The starting design is a 63-residue minibinder that lays its second strand alongside a strand of its target, a (+)-neomenthol dehydrogenase-like protein.

Target sequence: MAREPTILAPKRYAVVTGANKGIGYEICRQLASNGILVVLTARDEKRGLDAVQKLKDSGISDDLVVYHQLDVVDPDSIVSLAEFVKNNFGKLDILVNNAGIGGVALEAEAFQRAFEQSGDFPSGDQVWAEIGTQNYEMAEQCVKTNYYGARGMAEALAPLLQLSDSPRIVNVTSVLGLLKNIPNEWAKGIVG

Starting binder sequence: SRRFVEAVYVAKDGMVFTVVYLARDEKDARREAKEIVKALAKIYGDGRLTPEDFTLEVEILPS

Backbone model:
Amino acid sequence: MAREPTILAPKRYAVVTGANKGIGYEICRQLASNGILVVLTARDEKRGLDAVQKLKDSGISDDLVVYHQLDVVDPDSIVSLAEFVKNNFGKLDILVNNAGIGGVALEAEAFQRAFEQSGDFPSGDQVWAEIGTQNYEMAEQCVKTNYYGARGMAEALAPLLQLSDSPRIVNVTSVLGLLKNIPNEWAKGIVG
Amino acid sequence: SRRFVEAVYVAKDGMVFTVVYLARDEKDARREAKEIVKALAKIYGDGRLTPEDFTLEVEILPS
């Protein structure tokens, strides 16, 4: 029986925000299926742990997915996650900013309706018109979560991303998100 | 050394992926952007979308 483990190729590590369901969950599944250790994050621990268990039940290796609590608009929550990644992995290769999924789904439905009405790729204004006033509050919270949460995550995790030989930050947003520049400011600060 | 690049991918279904990565120059940045769209189509599209179902804009960020 071999006692010494072989030195394995460098493992790649990912953090996915808002990942207990929907697109974030599926991104976790795909990343883990490709041998990347994924930190599945969610605001609610029970939902997050249930999502991790669901991934494992679907055939994902136990050592390729782990849960960590995260609220992307809470600085202390972000610091806690960054410390977890630092202490357990020593670097970060991939950050997927996906929090705000509920508002993204609402925007996708509005986008589809605007497209069907016009027959062309709709503008952000056309999508907002389809959302209407009764869903405005949810859409506004989604924009805030996508913009400010993604910026805060990028800034906190930048030191760990810089240790990767091929770091990537992926921001999952909507057509409305194209109206704002987000995470570019952390890139300027890190290089400088 | 390498510079930060921003690539914006707009999928046909309305999802947007903004990817920030490192590249040496514009040629390198565009080559990597084309590799990234293949990964997005595989991971996100999962048979529903191909790389051709994304529009792509690439910008090298100021240093």
């Amino acid at each position: 029986m071999a006692r010494e483990p072989t030195i394995l190729a460098p493992k790649r590590y990912a953090v996915v925000t808002g990942a207990n369901k929907g697109i974030g969950y599926e991104i976790c599944r795909q990343l883990a299926s490709n041998g990347i250790l994924v930190v599945l994050t969610a605001r609610d621990e029970k939902r997050g742990l249930d999502a991790v268990q669901k991934l494992k039940d679907s055939g994902i290796s136990d050592d390729l997915v782990v849960y960590h609590q995260l609220d992307v608009v809470d600085p202390d929550s972000i610091v806690s996650l960054a410390e977890f990644v630092k202490n357990n992995f020593g670097k970060l290769d991939i950050l997927v900013n996906n929090a705000g999924i509920g508002g993204v789904a609402l925007e996708a439905e509005a986008f589809q309706r605007a497209f069907e009405q016009s027959g062309d790729f709709p503008s952000g204004d056309q999508v907002w018109a389809e959302i209407g006033t009764q869903n405005y509050e949810m859409a506004e919270q989604c924009v805030k979560t996508n913009y400010y949460g993604a910026r805060g995550m990028a800034e906190a995790l930048a030191p760990l991303l810089q240790l990767s030989d091929s770091p990537r930050i992926v921001n999952v947003t909507s057509v409305l998100g194209l109206l704002k520049n987000i995470p570019n400011e952390w890139a300027k600060g890190i290089v400088g | 050394s390498r510079r930060f690049v921003e690539a914006v991918y707009v999928a046909k279904d309305g999802m947007v992926f903004t990817v920030v990565y490192l590249a040496r120059d514009e040629k390198d940045a565009r080559r990597e952007a084309k590799e990234i769209v293949k990964a997005l189509a595989k991971i996100y599209g999962d048979g529903r979308l191909t790389p051709e179902d994304f529009t792509l804009e690439v910008e090298i960020l100021p240093s």

Binder residues V16, T18 and V20 form backbone hydrogen bonds with target residues T173, N171 and I169, respectively. The binder's first helix adds a salt bridge from E32 to target R168, and its end rests against the target helix bearing I23, E26 and Q30. All structures and binding changes here are computed predictions, not measurements. Each step makes its substitutions in the best design so far.

Problem: Is the I43R variant predicted to bind the target less well than the starting design?

Solution: Yes, far less well. Binder I43, in the first helix, rests against target Q30. With arginine there, the binder can no longer be placed reliably, so its new contacts are unknown. A long, charged side chain may be a poor replacement for compact hydrophobic packing, and I43 stays.

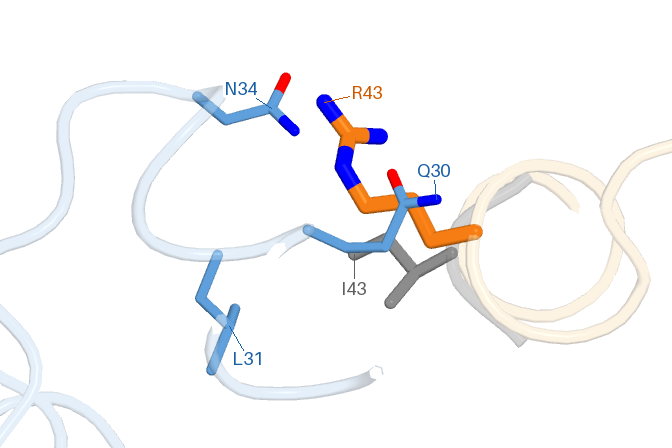
I43R near target Q30, L31 and N34, with the variant laid onto the earlier pose, the old side chain in gray, the new one in orange and target residues in blue. These views use one predicted model apiece and draw its polar contacts as dashes; only those that persist from model to model count as bonds in the text.

Problem: Is the L61Y variant worth synthesizing if the goal is tighter binding?

Solution: Probably not; predicted binding looks unchanged. Binder L61 lies in a loop and only grazes target N184, while tyrosine makes no consistent target contact. The position seems too peripheral for a ring to help, and leucine is retained.

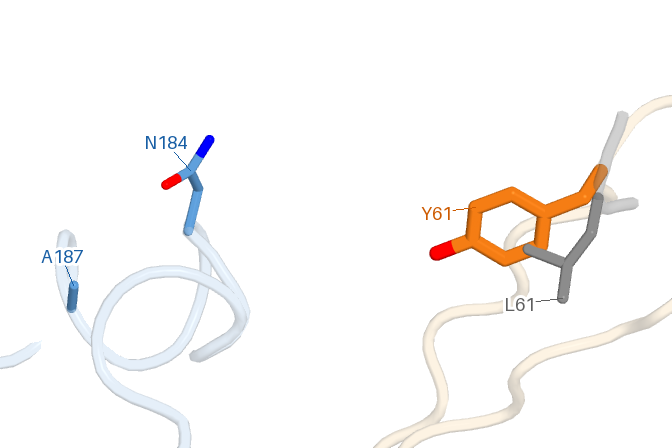
L61Y with target N184 and A187.

Problem: If V16M and I43E are introduced together, does predicted binding go down?

Solution: Yes, it drops. Binder V16, on the second strand, nestles against target S174, V175 and L178, while binder I43 meets target Q30. The variant's placement is too uncertain to assign new contacts. Methionine may be too long for the valine site, or glutamate may suit the helix contact poorly, but this step cannot separate the two. Neither is kept.

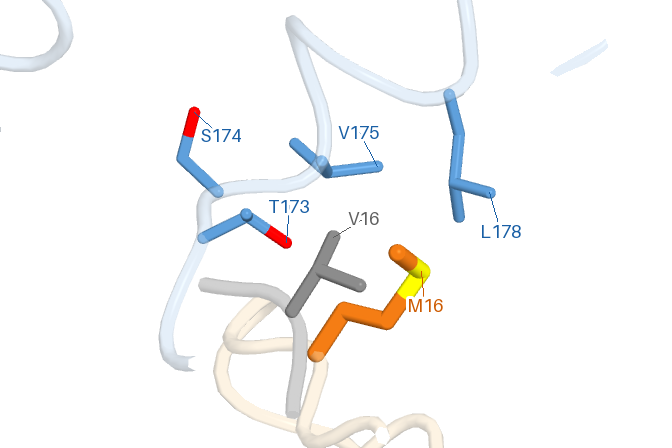
V16M with target T173, S174, V175 and L178.

Problem: How would F17M change the interaction with the target?

Solution: It is predicted to make little difference. On the second strand, binder F17 lies against target V170 and V172. Methionine only brushes target N171, while neighboring binder T18 gains a hydrogen bond to that residue. The gain may offset the lost packing, or the ring may be dispensable. The design keeps F17.

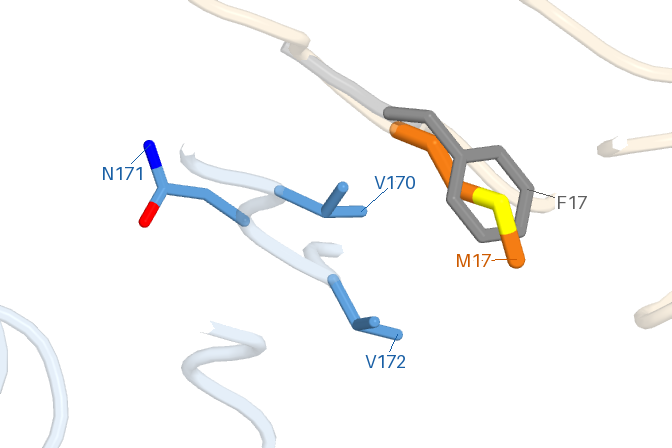
F17M with target V170, N171 and V172.

Problem: Do F17E and V19S together make the binder stick better to the target?

Solution: No, they make predicted binding far worse. Binder F17 and V19 share a face of the second strand and between them cover target V170 and V172. No dependable bound arrangement emerges for the variant. Facing these valines with a charge and a small hydroxyl plausibly spoils a hydrophobic patch, though neither substitution can be blamed alone. Both are dropped.

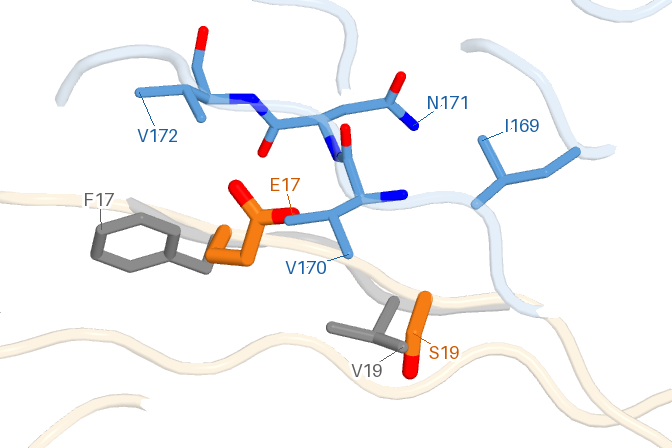
F17E and V19S, laid onto the earlier pose, with target I169, V170, N171 and V172.

Problem: What would you expect if D46N were applied to the binder?

Solution: Expect much stronger binding. Binder D46, in the loop after the first helix, hydrogen bonds to target Q30 but holds its negative charge near that of target E26. Asparagine is similar in size and neutral, and only lightly contacts target E26, R29 and Q30. Relief from repulsion probably outweighs the lost hydrogen bond. This variant becomes the best design so far.

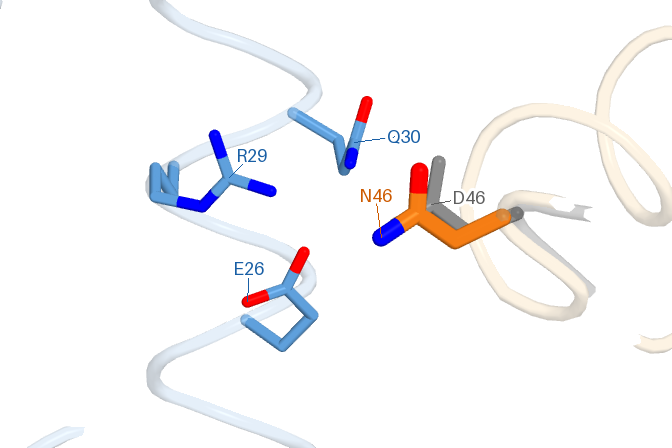
D46N with target E26, R29 and Q30.

Problem: Does the L22F variant bind less well than the best design so far?

Solution: Yes, it is predicted to bind less well. Binder L22, on the second strand, sits against target P167, and so does phenylalanine. The backbone of binder V16 even gains a hydrogen bond to target T173, so the contacts do not explain the loss. L22 stays.

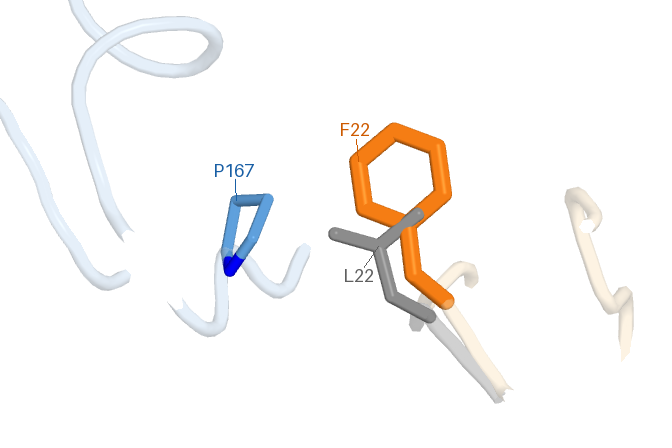
L22F with target P167, the earlier binder laid onto the new pose.

Problem: Is the V20Y variant worth making for tighter binding?

Solution: Yes, likely worth it, as predicted binding improves. Binder V20 meets target I169 through a backbone hydrogen bond. Tyrosine preserves that bond and also packs against I169, suggesting that its ring reaches hydrophobic surface that valine cannot. V20Y is carried forward with D46N.

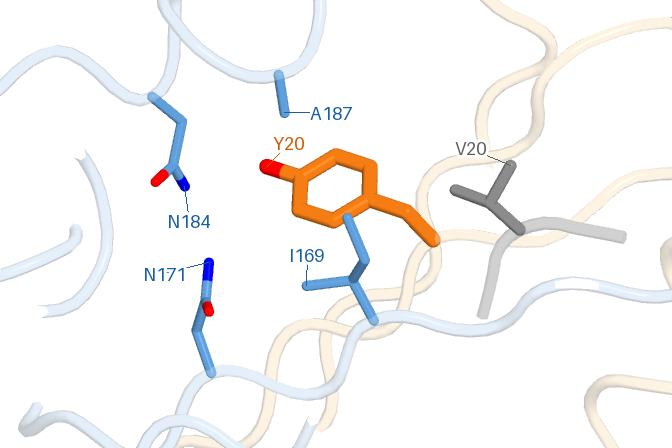
V20Y with target I169, N171, N184 and A187.

Problem: If M15N and F54Y are introduced, does binding go down?

Solution: Yes, it is predicted to drop sharply. In the best design so far, binder M15 on the second strand leans on target I101; asparagine gives this up and just skims target T173. Binder position 54, on the third strand, has no lasting target contact with either ring. Lost hydrophobic packing at position 15 is the likelier cause, although F54Y could affect the binder's own fold. Neither is adopted.

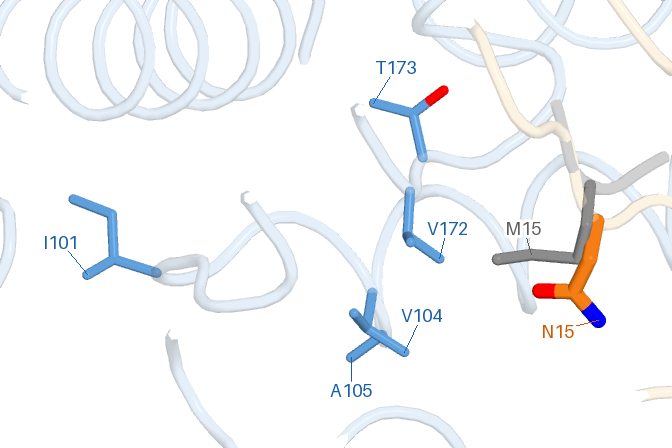
M15N with target I101, V104, A105, V172 and T173.

Problem: How would F4W together with T18I change the interaction?

Solution: They are predicted to strengthen it. Binder F4, on the first strand, has no stable target contact at this stage, whereas the larger tryptophan reaches target P167. Isoleucine at binder position 18 keeps the backbone bond to target N171, and binder V16 gains packing against target T173. Added nonpolar contact may explain the improvement, but the credit belongs to the pair. Both join the best design so far.

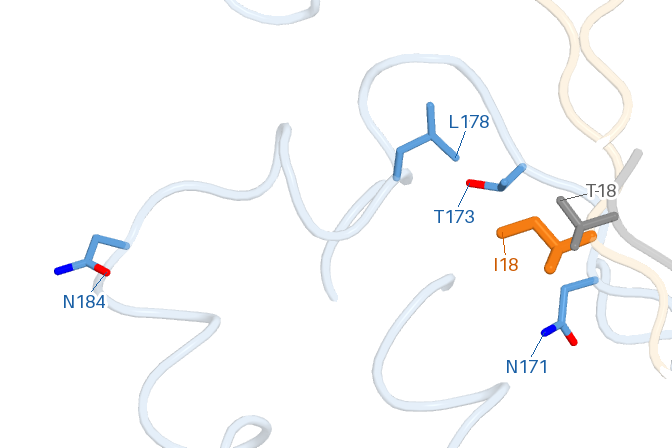
T18I with target N171, T173, L178 and N184.

Problem: Does I18Y make the binder hold the target more tightly?

Solution: No, it makes predicted binding worse. Tyrosine retains isoleucine's backbone bond to target N171 and adds packing against target T173 and N184, while binder W4 gains a hydrogen bond to the backbone of target V191. These additions leave the decline unexplained: more contact need not mean a better fit. I18 remains.

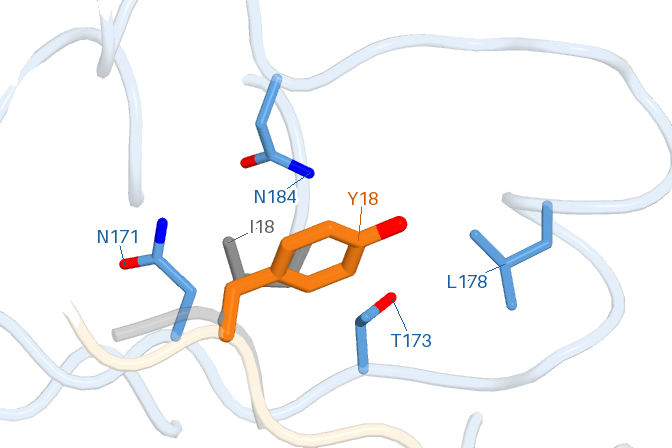
I18Y with target N171, T173, L178 and N184.

Problem: What would you expect if R2N were made and tested against the target?

Solution: Expect roughly unchanged binding. Binder R2, in the opening loop, donates a hydrogen bond to the backbone of target D165, and the shorter asparagine holds no regular contact. A bond so near the chain's end may be worth little when water can replace it. The substitution is set aside.

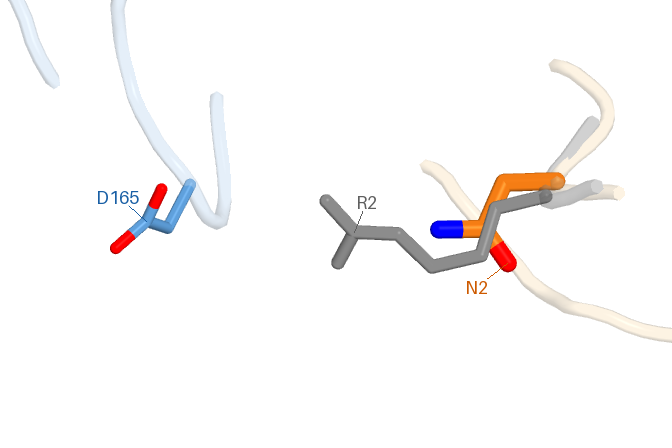
R2N with target D165.

Problem: Does the T55S variant bind less well than the best design so far?

Solution: No, it is predicted to bind just as well. Binder position 55 is on the third strand, where neither threonine nor serine consistently touches the target. Removing a methyl group there appears to matter little, and T55 stays.

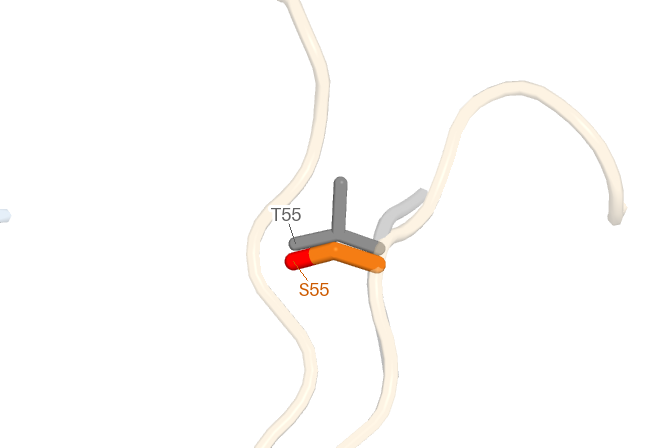
T55S, with no target residue close enough to be drawn.

Problem: If tighter binding is the goal, is V16L worth synthesizing?

Solution: No, it is expected to bind worse. Leucine keeps valine's backbone bond to target T173 and its packing against target T173, S174 and L178. However, it loses contact with target V175, and the backbone hydrogen bond between binder G14 and that residue also disappears. The longer side chain may nudge this end of the strand pairing apart. V16 is retained.

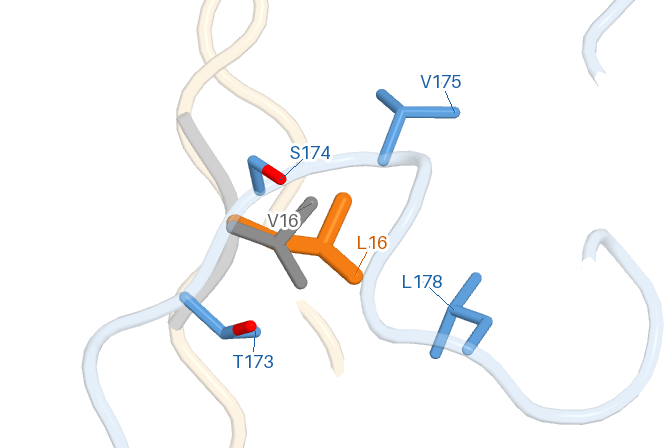
V16L with target T173, S174, V175 and L178.

Problem: If V19L is introduced, does binding fall?

Solution: No, predicted binding holds steady. On the second strand, binder V19 touches target R168 and V170. Leucine keeps only the V170 contact, and binder I36 also loses its packing against target R168. Hydrophobic cover for V170 may be what counts most here, and either side chain supplies it. The design keeps V19.

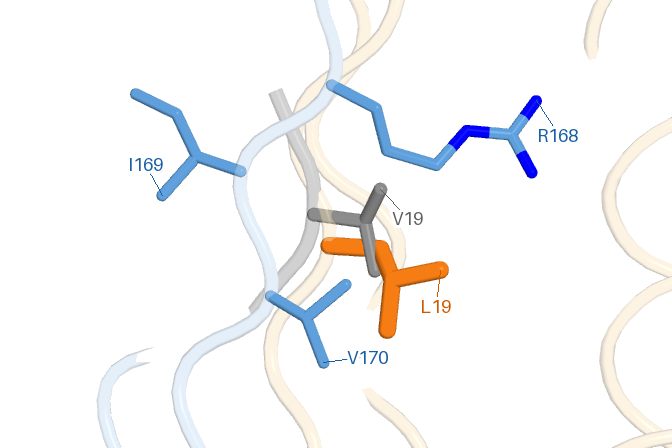
V19L with target R168, I169 and V170.

Problem: How would M15F combined with I18N change the interaction?

Solution: The pair is predicted to weaken it. Binder M15 contacts target I101 and V104; phenylalanine leaves I101 and spreads across target I23, V104, A105, A108 and V172. Asparagine at binder position 18 maintains the backbone bond to target N171. The rigid ring might fit less comfortably than methionine, or the loss of isoleucine's nonpolar surface might hurt, but the contacts do not settle it. Neither is carried forward.

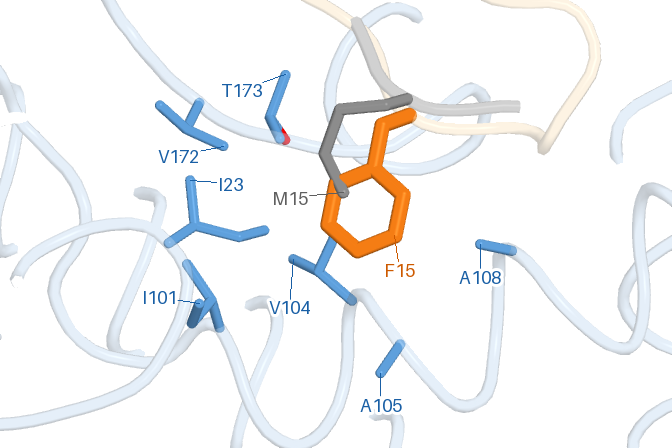
M15F with target I23, I101, V104, A105, A108, V172 and T173.

Problem: Does D13E make the binder stick better to the target?

Solution: No, predicted binding stays roughly where it was. Binder D13 sits in a loop, in glancing contact with target A108 and F111, and glutamate grazes only A108. Lengthening an acidic side chain presumably offers these nonpolar residues little, and D13 stays.

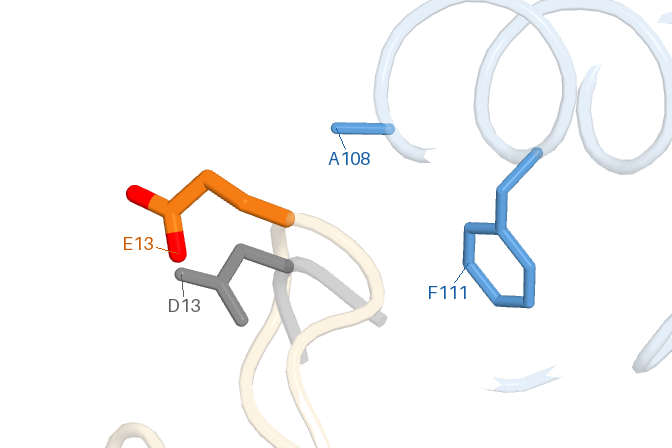
D13E with target A108 and F111.

The best design overall carries F4W, T18I, V20Y and D46N. Its interface is modelled with confidence, and it is predicted to bind far better than the start.

Final binder sequence: SRRWVEAVYVAKDGMVFIVYYLARDEKDARREAKEIVKALAKIYGNGRLTPEDFTLEVEILPS

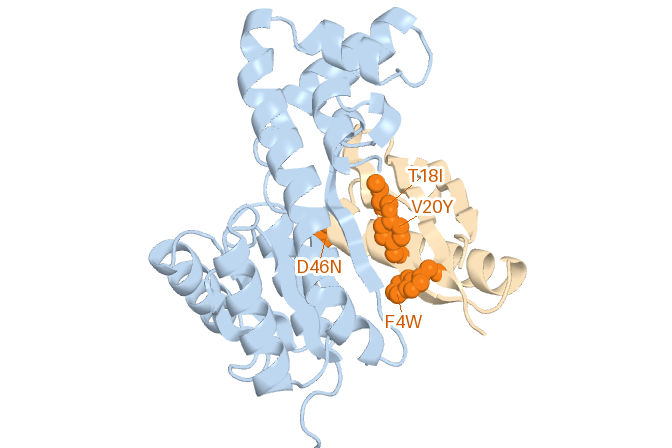
The whole final complex, with the target in pale blue, the binder in pale orange and the side chains that differ from the start as orange spheres.

Against this target, the predictions favor a binder strand whose positions 14, 16, 18 and 20 pair through the backbone with target V175, T173, N171 and I169. Along that strand they favor compact valine at 16, tyrosine at 20 to cover target I169, and leucine over phenylalanine at 22. Hydrophobic residues appear to suit 17 and 19, where methionine and leucine, respectively, are tolerated. Methionine at 15 and the combination of W4 with I18 are also favored, though that evidence comes largely from paired substitutions. Facing the target helix, the preferred binder residues are isoleucine at 43 and neutral asparagine at 46.

The predictions argue against a negative charge at binder position 46 beside target E26, arginine at 43, a longer side chain at 16 and tyrosine at 18. Less directly, they also disfavor polar replacements at 15, 17 and 19. The substitutions at peripheral positions 2, 13, 55 and 61 make little difference, so predicted binding seems to rest mainly on a well-fitted, largely hydrophobic strand and on keeping like charges apart.